Scientist: A cysteine flanked by a tryptophan and a proline marks this site on a thioredoxin-dependent peroxiredoxin from Gammaproteobacteria. We begin with a 70-residue minibinder.

The target: MKTNLLLSLVLFISSGLLAEQRTSIADTADDVHPLLVGQTVPDVPVWSPEGKPLSLTKMAADKPMVLVFYRGGWCPYCNHQLNELQDIEDELVAMGYRLVAISPELPDNLKKMQSERDLSYTLLSDFRIEVARAFGLAFRMKDKTADMYKEKLNADLQKFKGEQKYNLPVPGVFVVDTDGVIQFSYVNPNYAVRLHPELLLKAAEVALKGENVRKH

The starting binder: HRRRDRDRDEERELMALFDMIEEQARESGGSNGEAEEEVKFLIMDLIYDYDRNNDRNDRRDDEEERRRRR

The two are predicted to dock like this:
């Protein structure tokens, strides 16, 4: 009887203490509630440039990951960051990381981006917005803003099923260990302000020590 | 009507500014990859400022409406 009460209490605490997945899309970029350091990456599909479903959880079990969420190849701030990541990829790989960049771009657009930019690291498609939503990064675009992006930047925008507005992720960077636990994150609704590559390298280095995050 | 007229005027001005920026880039001897990318940065920055200004105006208009409803 006492043992059953303790097990029930632990289950309630475990269920209530960690939000492992977000289930809403924010009304604005400022309203996002991203996953936090100490939480685990959600088990939702992401798509290869060839259109195959992949699991971030399984990829993490193989190698620790640096996950970079960006808006798309039409965004010049995103393209600048993607080029900077190319410059530091070898250092991340030498530490044992897999570098992965995720956006709503369709799989075929990722193939084009890889070829045109000569990128060597992994690009994955979140065209269903399932990963951005689960990470708490997805927000609803204003209609006029979406129209301007489509007209002036040739953006190929996507949305989560059932949404009436186009969705984008707030850009972010997550360092994830082999248990799928987030060890570092940077998220900024101002899409012009990106994590400095030297800070990312340091965060990735420190994350391998594992000293300051307890797993639950 | 006043909120809609203001929003429509701001959008028209922004689109006209985009057209002007694009025309200036063409007149400067055509485009190369760097010039085209600089135009995209400028357009993105103008859209960002437009979105932030609209958020600010919407909050002001909502506050005025609440005050009137006493």
């Amino acid at each position: 009887m006492k043992t059953n009460l303790l097990l029930s209490l632990v289950l309630f605490i475990s269920s209530g203490l960690l939000a492992e997945q977000r289930t809403s899309i924010a009304d604005t970029a400022d309203d996002v509630h991203p996953l936090l350091v100490g939480q685990t990456v959600p088990d939702v599909p992401v798509w290869s440039p060839e259109g195959k479903p992949l699991s971030l959880t399984k990829m993490a079990a193989d190698k620790p990951m640096v996950l970079v969420f960006y808006r798309g190849g039409w965004c010049p701030y995103c393209n600048h960051q993607l080029n900077e990541l190319q410059d530091i990829e070898d250092e991340l790989v030498a530490m044992g990381y897999r570098l992965v960049a995720i956006s709503p771009e369709l799989p075929d657009n990722l193939k084009k981006m890889q070829s045109e930019r000569d990128l060597s690291y992994t690009l994955l498609s979140d065209f269903r917005i399932e990963v951005a939503r689960a990470f708490g990064l997805a927000f609803r675009m204003k209609d006029k803003t979406a129209d301007m992006y489509k007209e002036k930047l040739n953006a190929d925008l996507q949305k989560f099923k059932g949404e009436q507005k186009y969705n984008l992720p707030v850009p972010g960077v997550f360092v994830v260990d082999t248990d799928g636990v987030i060890q570092f994150s940077y998220v900024n609704p101002n899409y012009a302000v990106r994590l400095h590559p030297e800070l990312l390298l340091k965060a990735a280095e420190v994350a391998l020590k594992g000293e300051n995050v307890r797993k639950h | 009507h006043r909120r809609r007229d203001r929003d429509r005027d701001e959008e028209r001005e922004l689109m006209a500014l985009f057209d002007m920026i694009e025309e200036q880039a063409r007149e400067s001897g055509g485009s190369n990859g760097e010039a085209e990318e600089e135009v995209k940065f400028l357009i993105m920055d103008l859209i960002y400022d437009y979105d932030r200004n609209n958020d600010r105006n919407d909050r002001r208009d909502d506050e005025e409406e609440r005050r009137r409803r006493r």

Colleague: The structures and binding outcomes here are all computed, so each is a prediction, not a measurement. The binder's second helix lies across the target's Cys75 loop and reaches its Lys144–Lys152 stretch, which the first helix also meets. Each round is compared with the parent, the best design so far.

Scientist: We start with alanine in place of Met20, which has no lasting contact, and leucine in place of Ile47, which rests on the target's Met148 and Tyr149. Would that help or hurt?

Colleague: Neither, really, by prediction, so the parent stays. Leu47 keeps those partners and Ala20 makes no steady contact. The patch seems to accept either branched hydrocarbon.

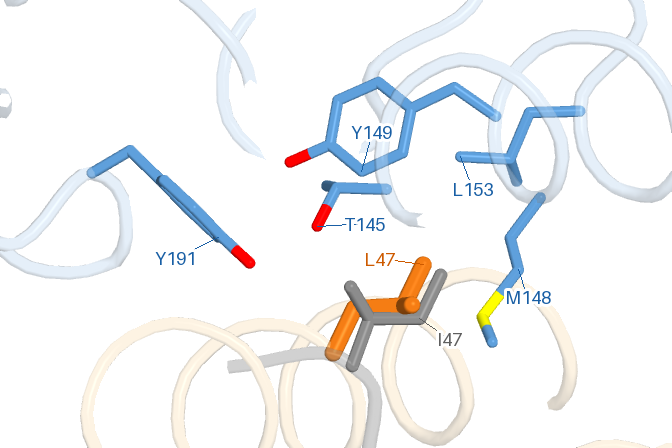
Leucine in place of Ile47 near Met148 and Tyr149, with the old side chain gray, the new one orange and target residues blue. In every panel, a dashed line is a polar contact in that particular model; only those that persist from model to model count as bonds in the text.

Scientist: Next come lysine in place of Ile47 and glutamate in place of Arg52, which forms a salt bridge with the target's Asp30. Is it correct to say this outperforms the parent?

Colleague: No, it is predicted to do far worse, with no reliable bound arrangement. Lysine would bring charge into a hydrophobic patch, and glutamate would face another acid. Either could be responsible.

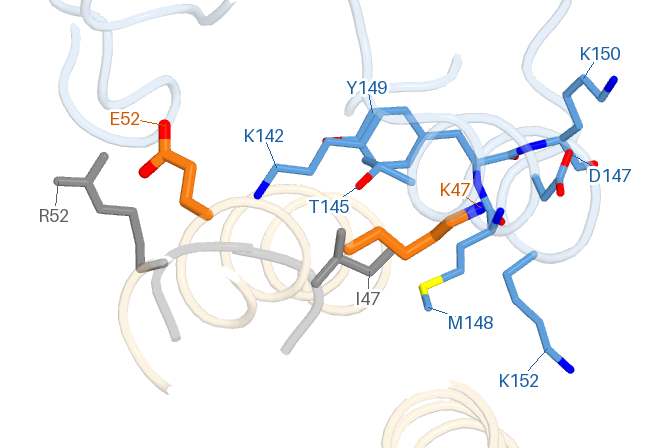
Lysine in place of Ile47 and glutamate in place of Arg52, laid onto the parent's pose, with target Met148 and Tyr149.

Scientist: Take glutamate in place of Lys40, which lies against the target's Pro76 and Leu153, and leucine in place of Phe41, against its Pro76 and Tyr77. Is affinity enhanced?

Colleague: No, predicted affinity is greatly diminished, and the binder's placement becomes uncertain. Glutamate's shorter, acidic chain may cover that nonpolar surface poorly, though its effect can't be separated from leucine's.

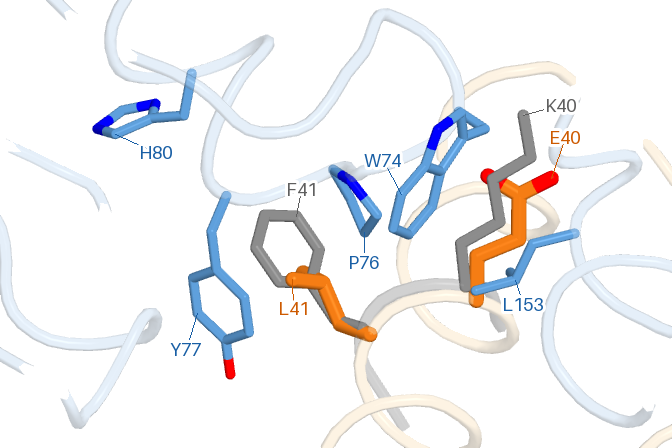
Glutamate in place of Lys40 and leucine in place of Phe41, near target Pro76, Tyr77 and Leu153.

Scientist: Would methionine in place of Asn54, which only grazes the target's Lys142, help or hurt?

Colleague: It is predicted to help, and this becomes the parent. Met54 settles against Lys142. The binder's Asp55 also reaches the target's Thr28, and its Tyr48 gains a backbone hydrogen bond with the target's Tyr191. Better local seating may contribute, without necessarily requiring methionine.

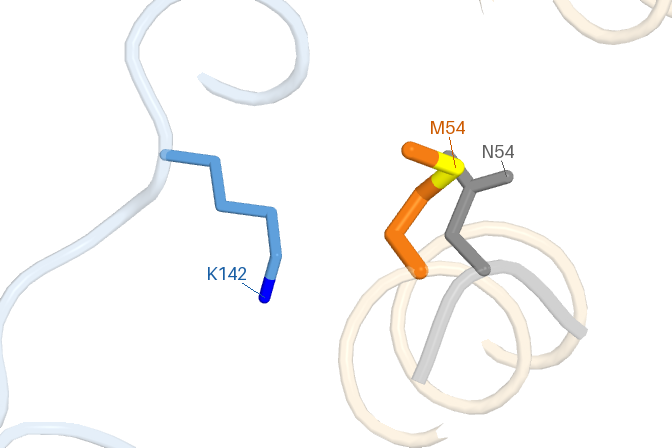
Methionine in place of Asn54, beside target Lys142.

Scientist: Now isoleucine in place of Leu14 and leucine in place of Phe18. Both old residues touch the target's Met148, and Phe18 also its Lys152. Does this outperform the parent?

Colleague: It does in the prediction, and both are carried forward. The new residues keep those partners, while the binder's Met15, Glu22 and Ile43 gain packing against the target's Met148, Lys152 and Leu153, respectively. The helices may fit more snugly, but neither mutation can claim that alone.

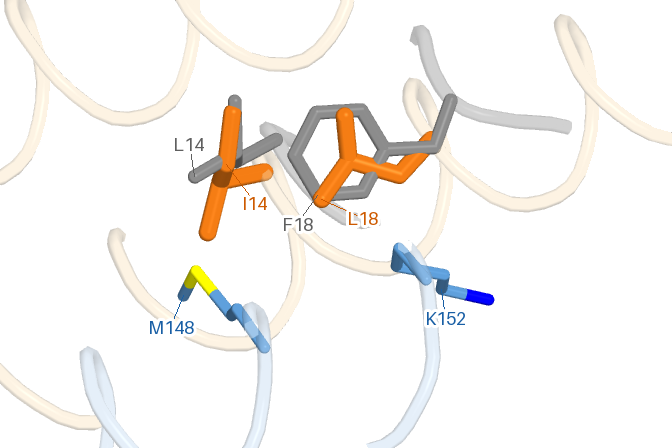
Isoleucine in place of Leu14 and leucine in place of Phe18, with target Met148 and Lys152.

Scientist: Consider phenylalanine in place of Ile14, on the target's Met148, and histidine in place of Glu22, which lies along its Lys152 and forms a salt bridge. Is affinity enhanced?

Colleague: No, modelled affinity is diminished. Phe14 still meets Met148, but His22 only brushes Lys152. The bulkier ring at 14 or the reduced contact at 22 could be the cost.

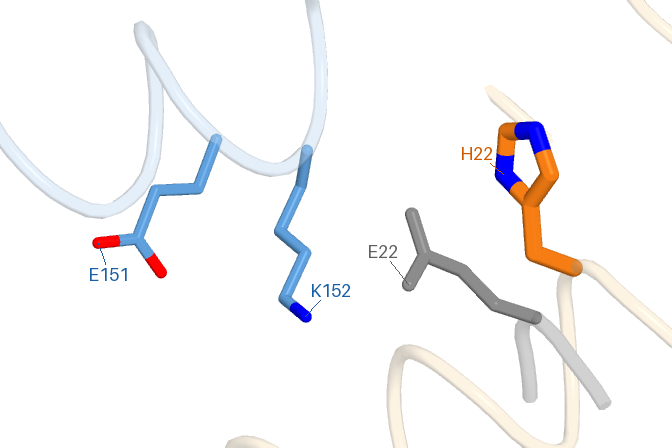
Histidine in place of Glu22, near target Glu151 and Lys152.

Scientist: Would arginine in place of Glu37, now only skimming the target's Pro76, help or hurt?

Colleague: Neither, as modelled, so we keep the parent. Arg37 finds no steady partner. Reversing the charge probably matters little so far out on the rim.

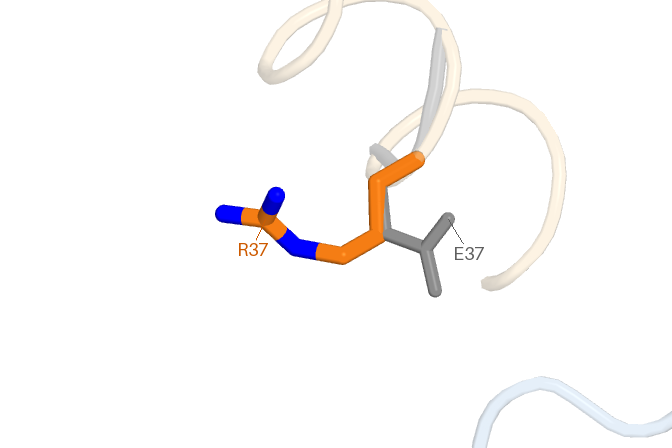
Arginine in place of Glu37, with the parent laid onto the new pose and no target residue close enough to draw.

Scientist: Then arginine in place of Glu22, the partner of the target's Lys152, with phenylalanine in place of Tyr48, which sits against its Asn190 and Tyr191 and hydrogen-bonds to the latter's backbone. Does that outperform the parent?

Colleague: No, predicted performance is on par, and neither is kept. Arg22 trades the salt bridge for a hydrogen bond to Lys152's backbone. Phe48 keeps the packing without the hydrogen bond. Apparently neither that bridge nor the tyrosine hydroxyl is essential.

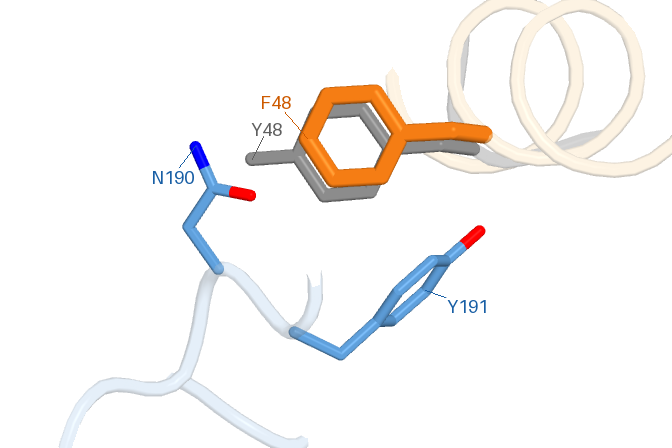
Phenylalanine in place of Tyr48, beside target Asn190 and Tyr191.

Scientist: Does serine in place of Met54, which leans on the target's Lys142, enhance affinity?

Colleague: No, computed affinity is comparable, and methionine stays. Ser54 still touches Lys142, though the binder's Asp55 loses the target's Thr28. So a long hydrophobic chain seems unnecessary, and the contacts don't fully explain methionine's advantage over asparagine.

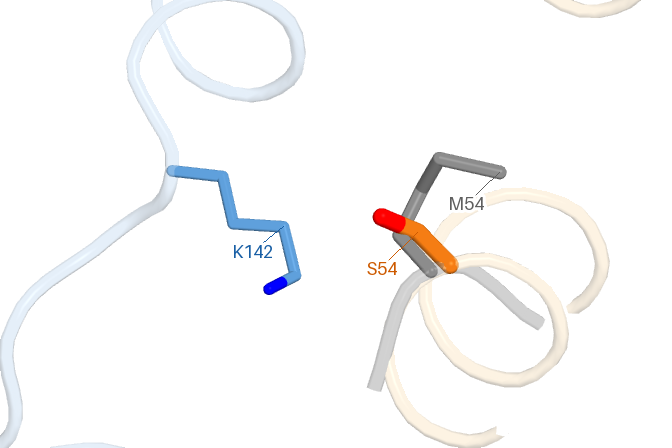
Serine in place of Met54, beside target Lys142.

Scientist: Would alanine in place of Glu37, with its marginal contact to the target's Pro76, help or hurt?

Colleague: Neither, the prediction says, so the parent is unchanged. Ala37 has no lasting contact, which suggests the glutamate contributes little.

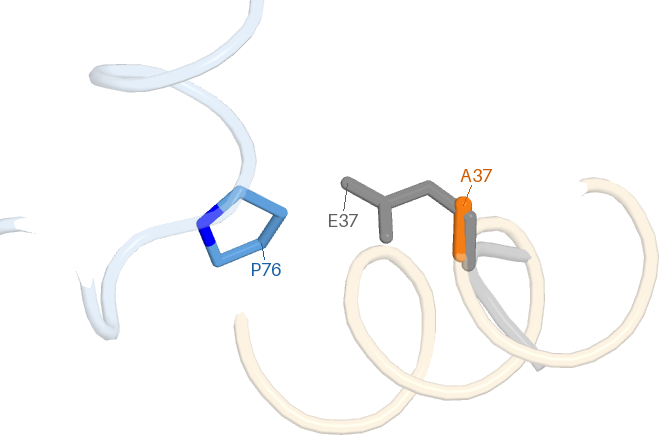
Alanine in place of Glu37, near target Pro76.

Scientist: Does isoleucine in place of Met15, which rests on the target's Met148, outperform the parent?

Colleague: No, it is predicted to be on par and isn't adopted. Ile15 loses Met148 and just grazes the target's Lys144. The binder's Ile14 and Leu18 still cover Met148, which may make the loss affordable.

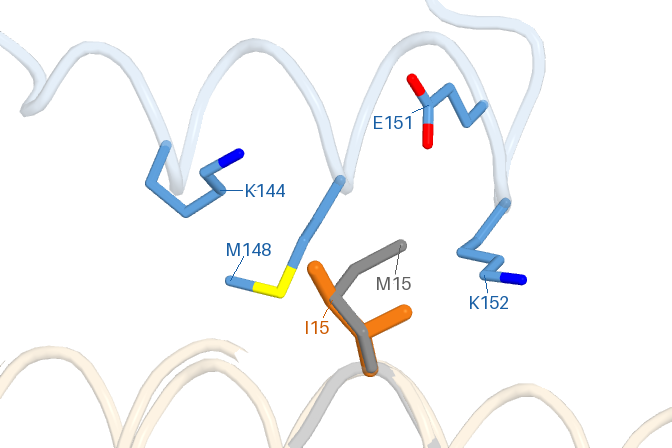
Isoleucine in place of Met15, near target Lys144 and Met148.

Scientist: What about phenylalanine back in place of Leu18, against the target's Met148 and Lys152? Is affinity enhanced?

Colleague: No, expected affinity is comparable, and leucine stays. Phe18 touches the same residues, though the binder's Met15 loses Met148 and its Asp19 loses a salt bridge to Lys152. This hints that Ile14 mattered more in the earlier paired gain.

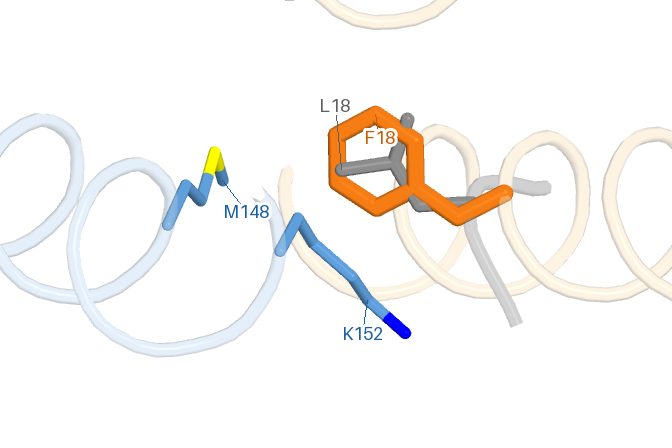
Phenylalanine in place of Leu18, with target Met148 and Lys152.

Scientist: Would isoleucine in place of Phe41, on the target's Pro76 and Tyr77, help or hurt?

Colleague: Neither, by prediction, and the parent stands. Ile41 covers both, so an aromatic ring seems optional. That shifts suspicion for the earlier loss toward glutamate at 40, although leucine at 41 never appears alone.

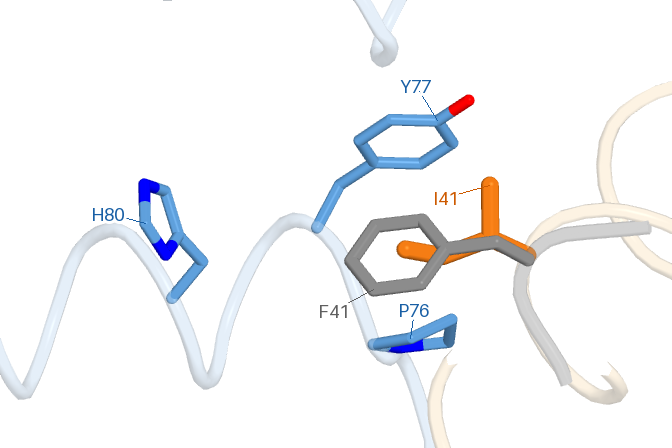
Isoleucine in place of Phe41, with target Pro76 and Tyr77.

Scientist: Next, alanine in place of Ile47, on the target's Met148 and Tyr149, and lysine in place of Asp51, which touches and hydrogen-bonds to its Thr145. Does this outperform the parent?

Colleague: No, it underperforms badly in the prediction, which finds no dependable way to dock it. Alanine could leave a hollow, while lysine could lose the hydrogen bond and repel the target's nearby Lys142. The blame can't be divided.

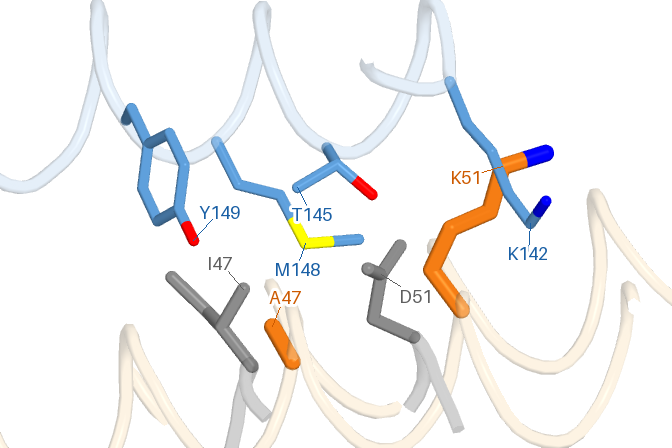
Alanine in place of Ile47 and lysine in place of Asp51, laid onto the parent's pose, with target Lys142, Thr145, Met148 and Tyr149.

Scientist: Take leucine in place of Met15, on the target's Met148, and glycine in place of Glu37, at the fringe of its Pro76. Is affinity enhanced?

Colleague: No, predicted affinity is comparable, so both are set aside. Leu15 retains Met148, plausibly as a like-for-like hydrophobe, and Gly37 makes no steady contact.

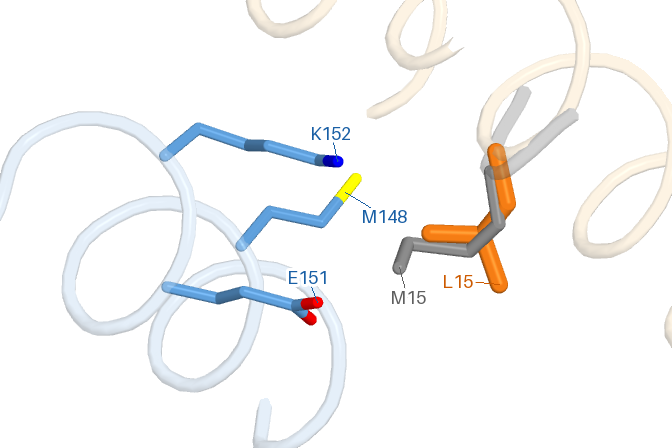
Leucine in place of Met15, near target Met148, Glu151 and Lys152.

Scientist: Would serine in place of His1, which has no steady target contact, and tryptophan in place of Met15, on the target's Met148, help or hurt?

Colleague: They are predicted to help, and both enter the parent. Trp15 spreads across the target's Asp147, Met148, Glu151 and Lys152, and the binder's Asp51 gains a salt bridge to the target's Lys142. Ser1 stays clear. The broad ring is the likelier cause, covering surface that smaller side chains miss, though it isn't tested alone.

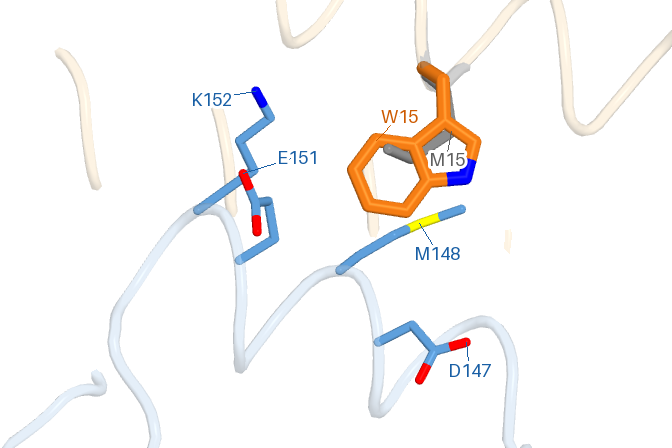
Tryptophan in place of Met15, with target Asp147, Met148, Glu151 and Lys152.

Scientist: Now lysine in place of Glu11, which lies against the target's Lys144 in a salt bridge, and lysine in place of Glu37, which skims its Pro76 and Asn79. Does this outperform the parent?

Colleague: No, it is predicted to be far worse. Lys11 pairs with the target's Asp147 but still lies against Lys144, Lys37 has no steady partner, and the binder's Asp51 loses its bridge to the target's Lys142. Since 37 tolerates arginine, like charges meeting at 11 are the likelier problem.

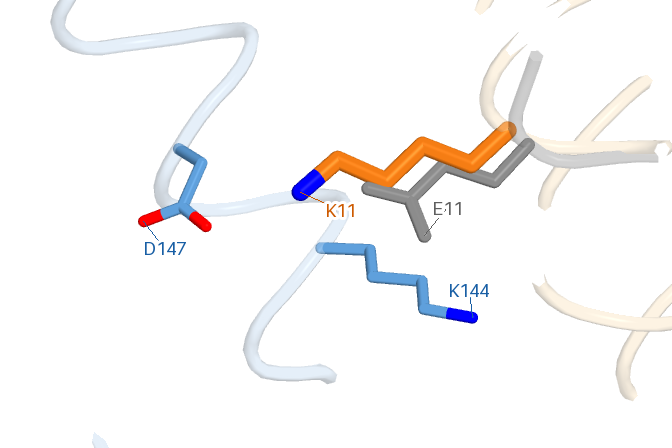
Lysine in place of Glu11, with target Lys144 and Asp147.

Scientist: Consider tyrosine in place of Phe41, on the target's Pro76 and Tyr77, with leucine in place of Ile47, on its Met148 and Tyr149. Is affinity enhanced?

Colleague: No, modelled affinity is comparable, and the parent remains. Both keep their partners. Tyr41 adds a hydrogen bond to Pro76's backbone, and the binder's Asp58 takes over from Asp51 in pairing with the target's Lys142. The binder's Met44 loses the target's Trp74, so gains and losses may cancel.

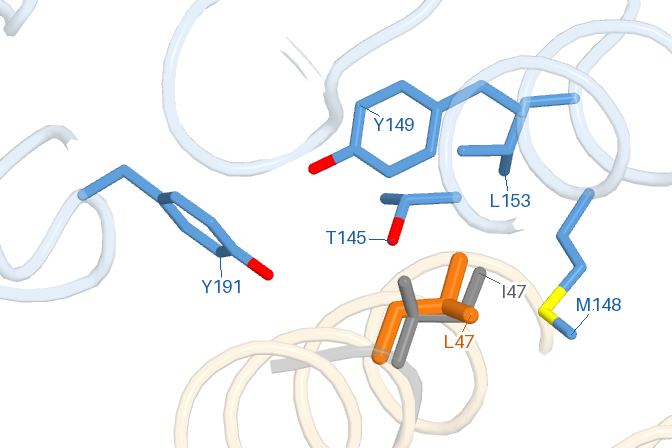
Leucine in place of Ile47, with target Met148 and Tyr149.

Scientist: Which design comes out best overall?

Colleague: The one carrying Ser1, Ile14, Trp15, Leu18 and Met54. It is predicted to bind far better than the start, with a confidently modelled interface.

Its sequence is: SRRRDRDRDEEREIWALLDMIEEQARESGGSNGEAEEEVKFLIMDLIYDYDRNMDRNDRRDDEEERRRRR

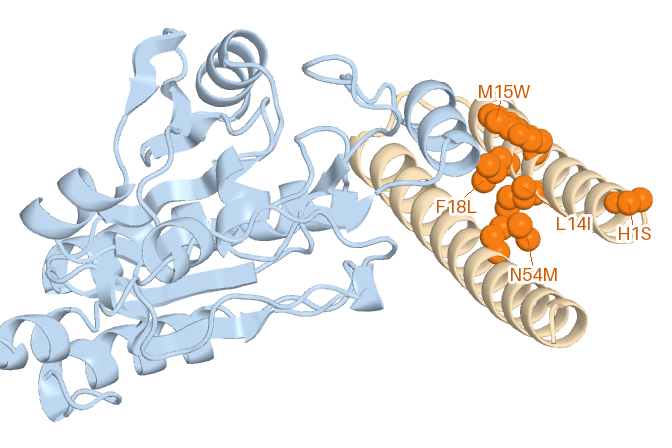
The final complex, target pale blue and binder pale orange, with side chains that differ from the start as orange spheres.

Scientist: So what does this target want from a binder?

Colleague: The predictions favor a hydrophobic center. The binder's Met44, never mutated here, nestles among the target's Trp74, Pro76, Tyr77, Tyr149, Leu153 and Tyr191. Around it, they favor isoleucine or leucine at 47, an aromatic or isoleucine at 41, and an aromatic at 48. On the first helix, Ile14, a broad tryptophan at 15 and leucine or phenylalanine at 18 cover the target's Met148.

At the edges, they favor keeping the binder's Glu11 by the target's Lys144, Asp51 by its Thr145 and Lys142, Arg52 by its Asp30, and Lys40 over its Pro76 and Leu153. Position 37 is permissive, and 54 takes methionine or serine. They argue against reversing the charges at 11, 40, 51 or 52, putting lysine or alanine at 47, or combining Phe14 with His22, though each warning comes from paired mutations.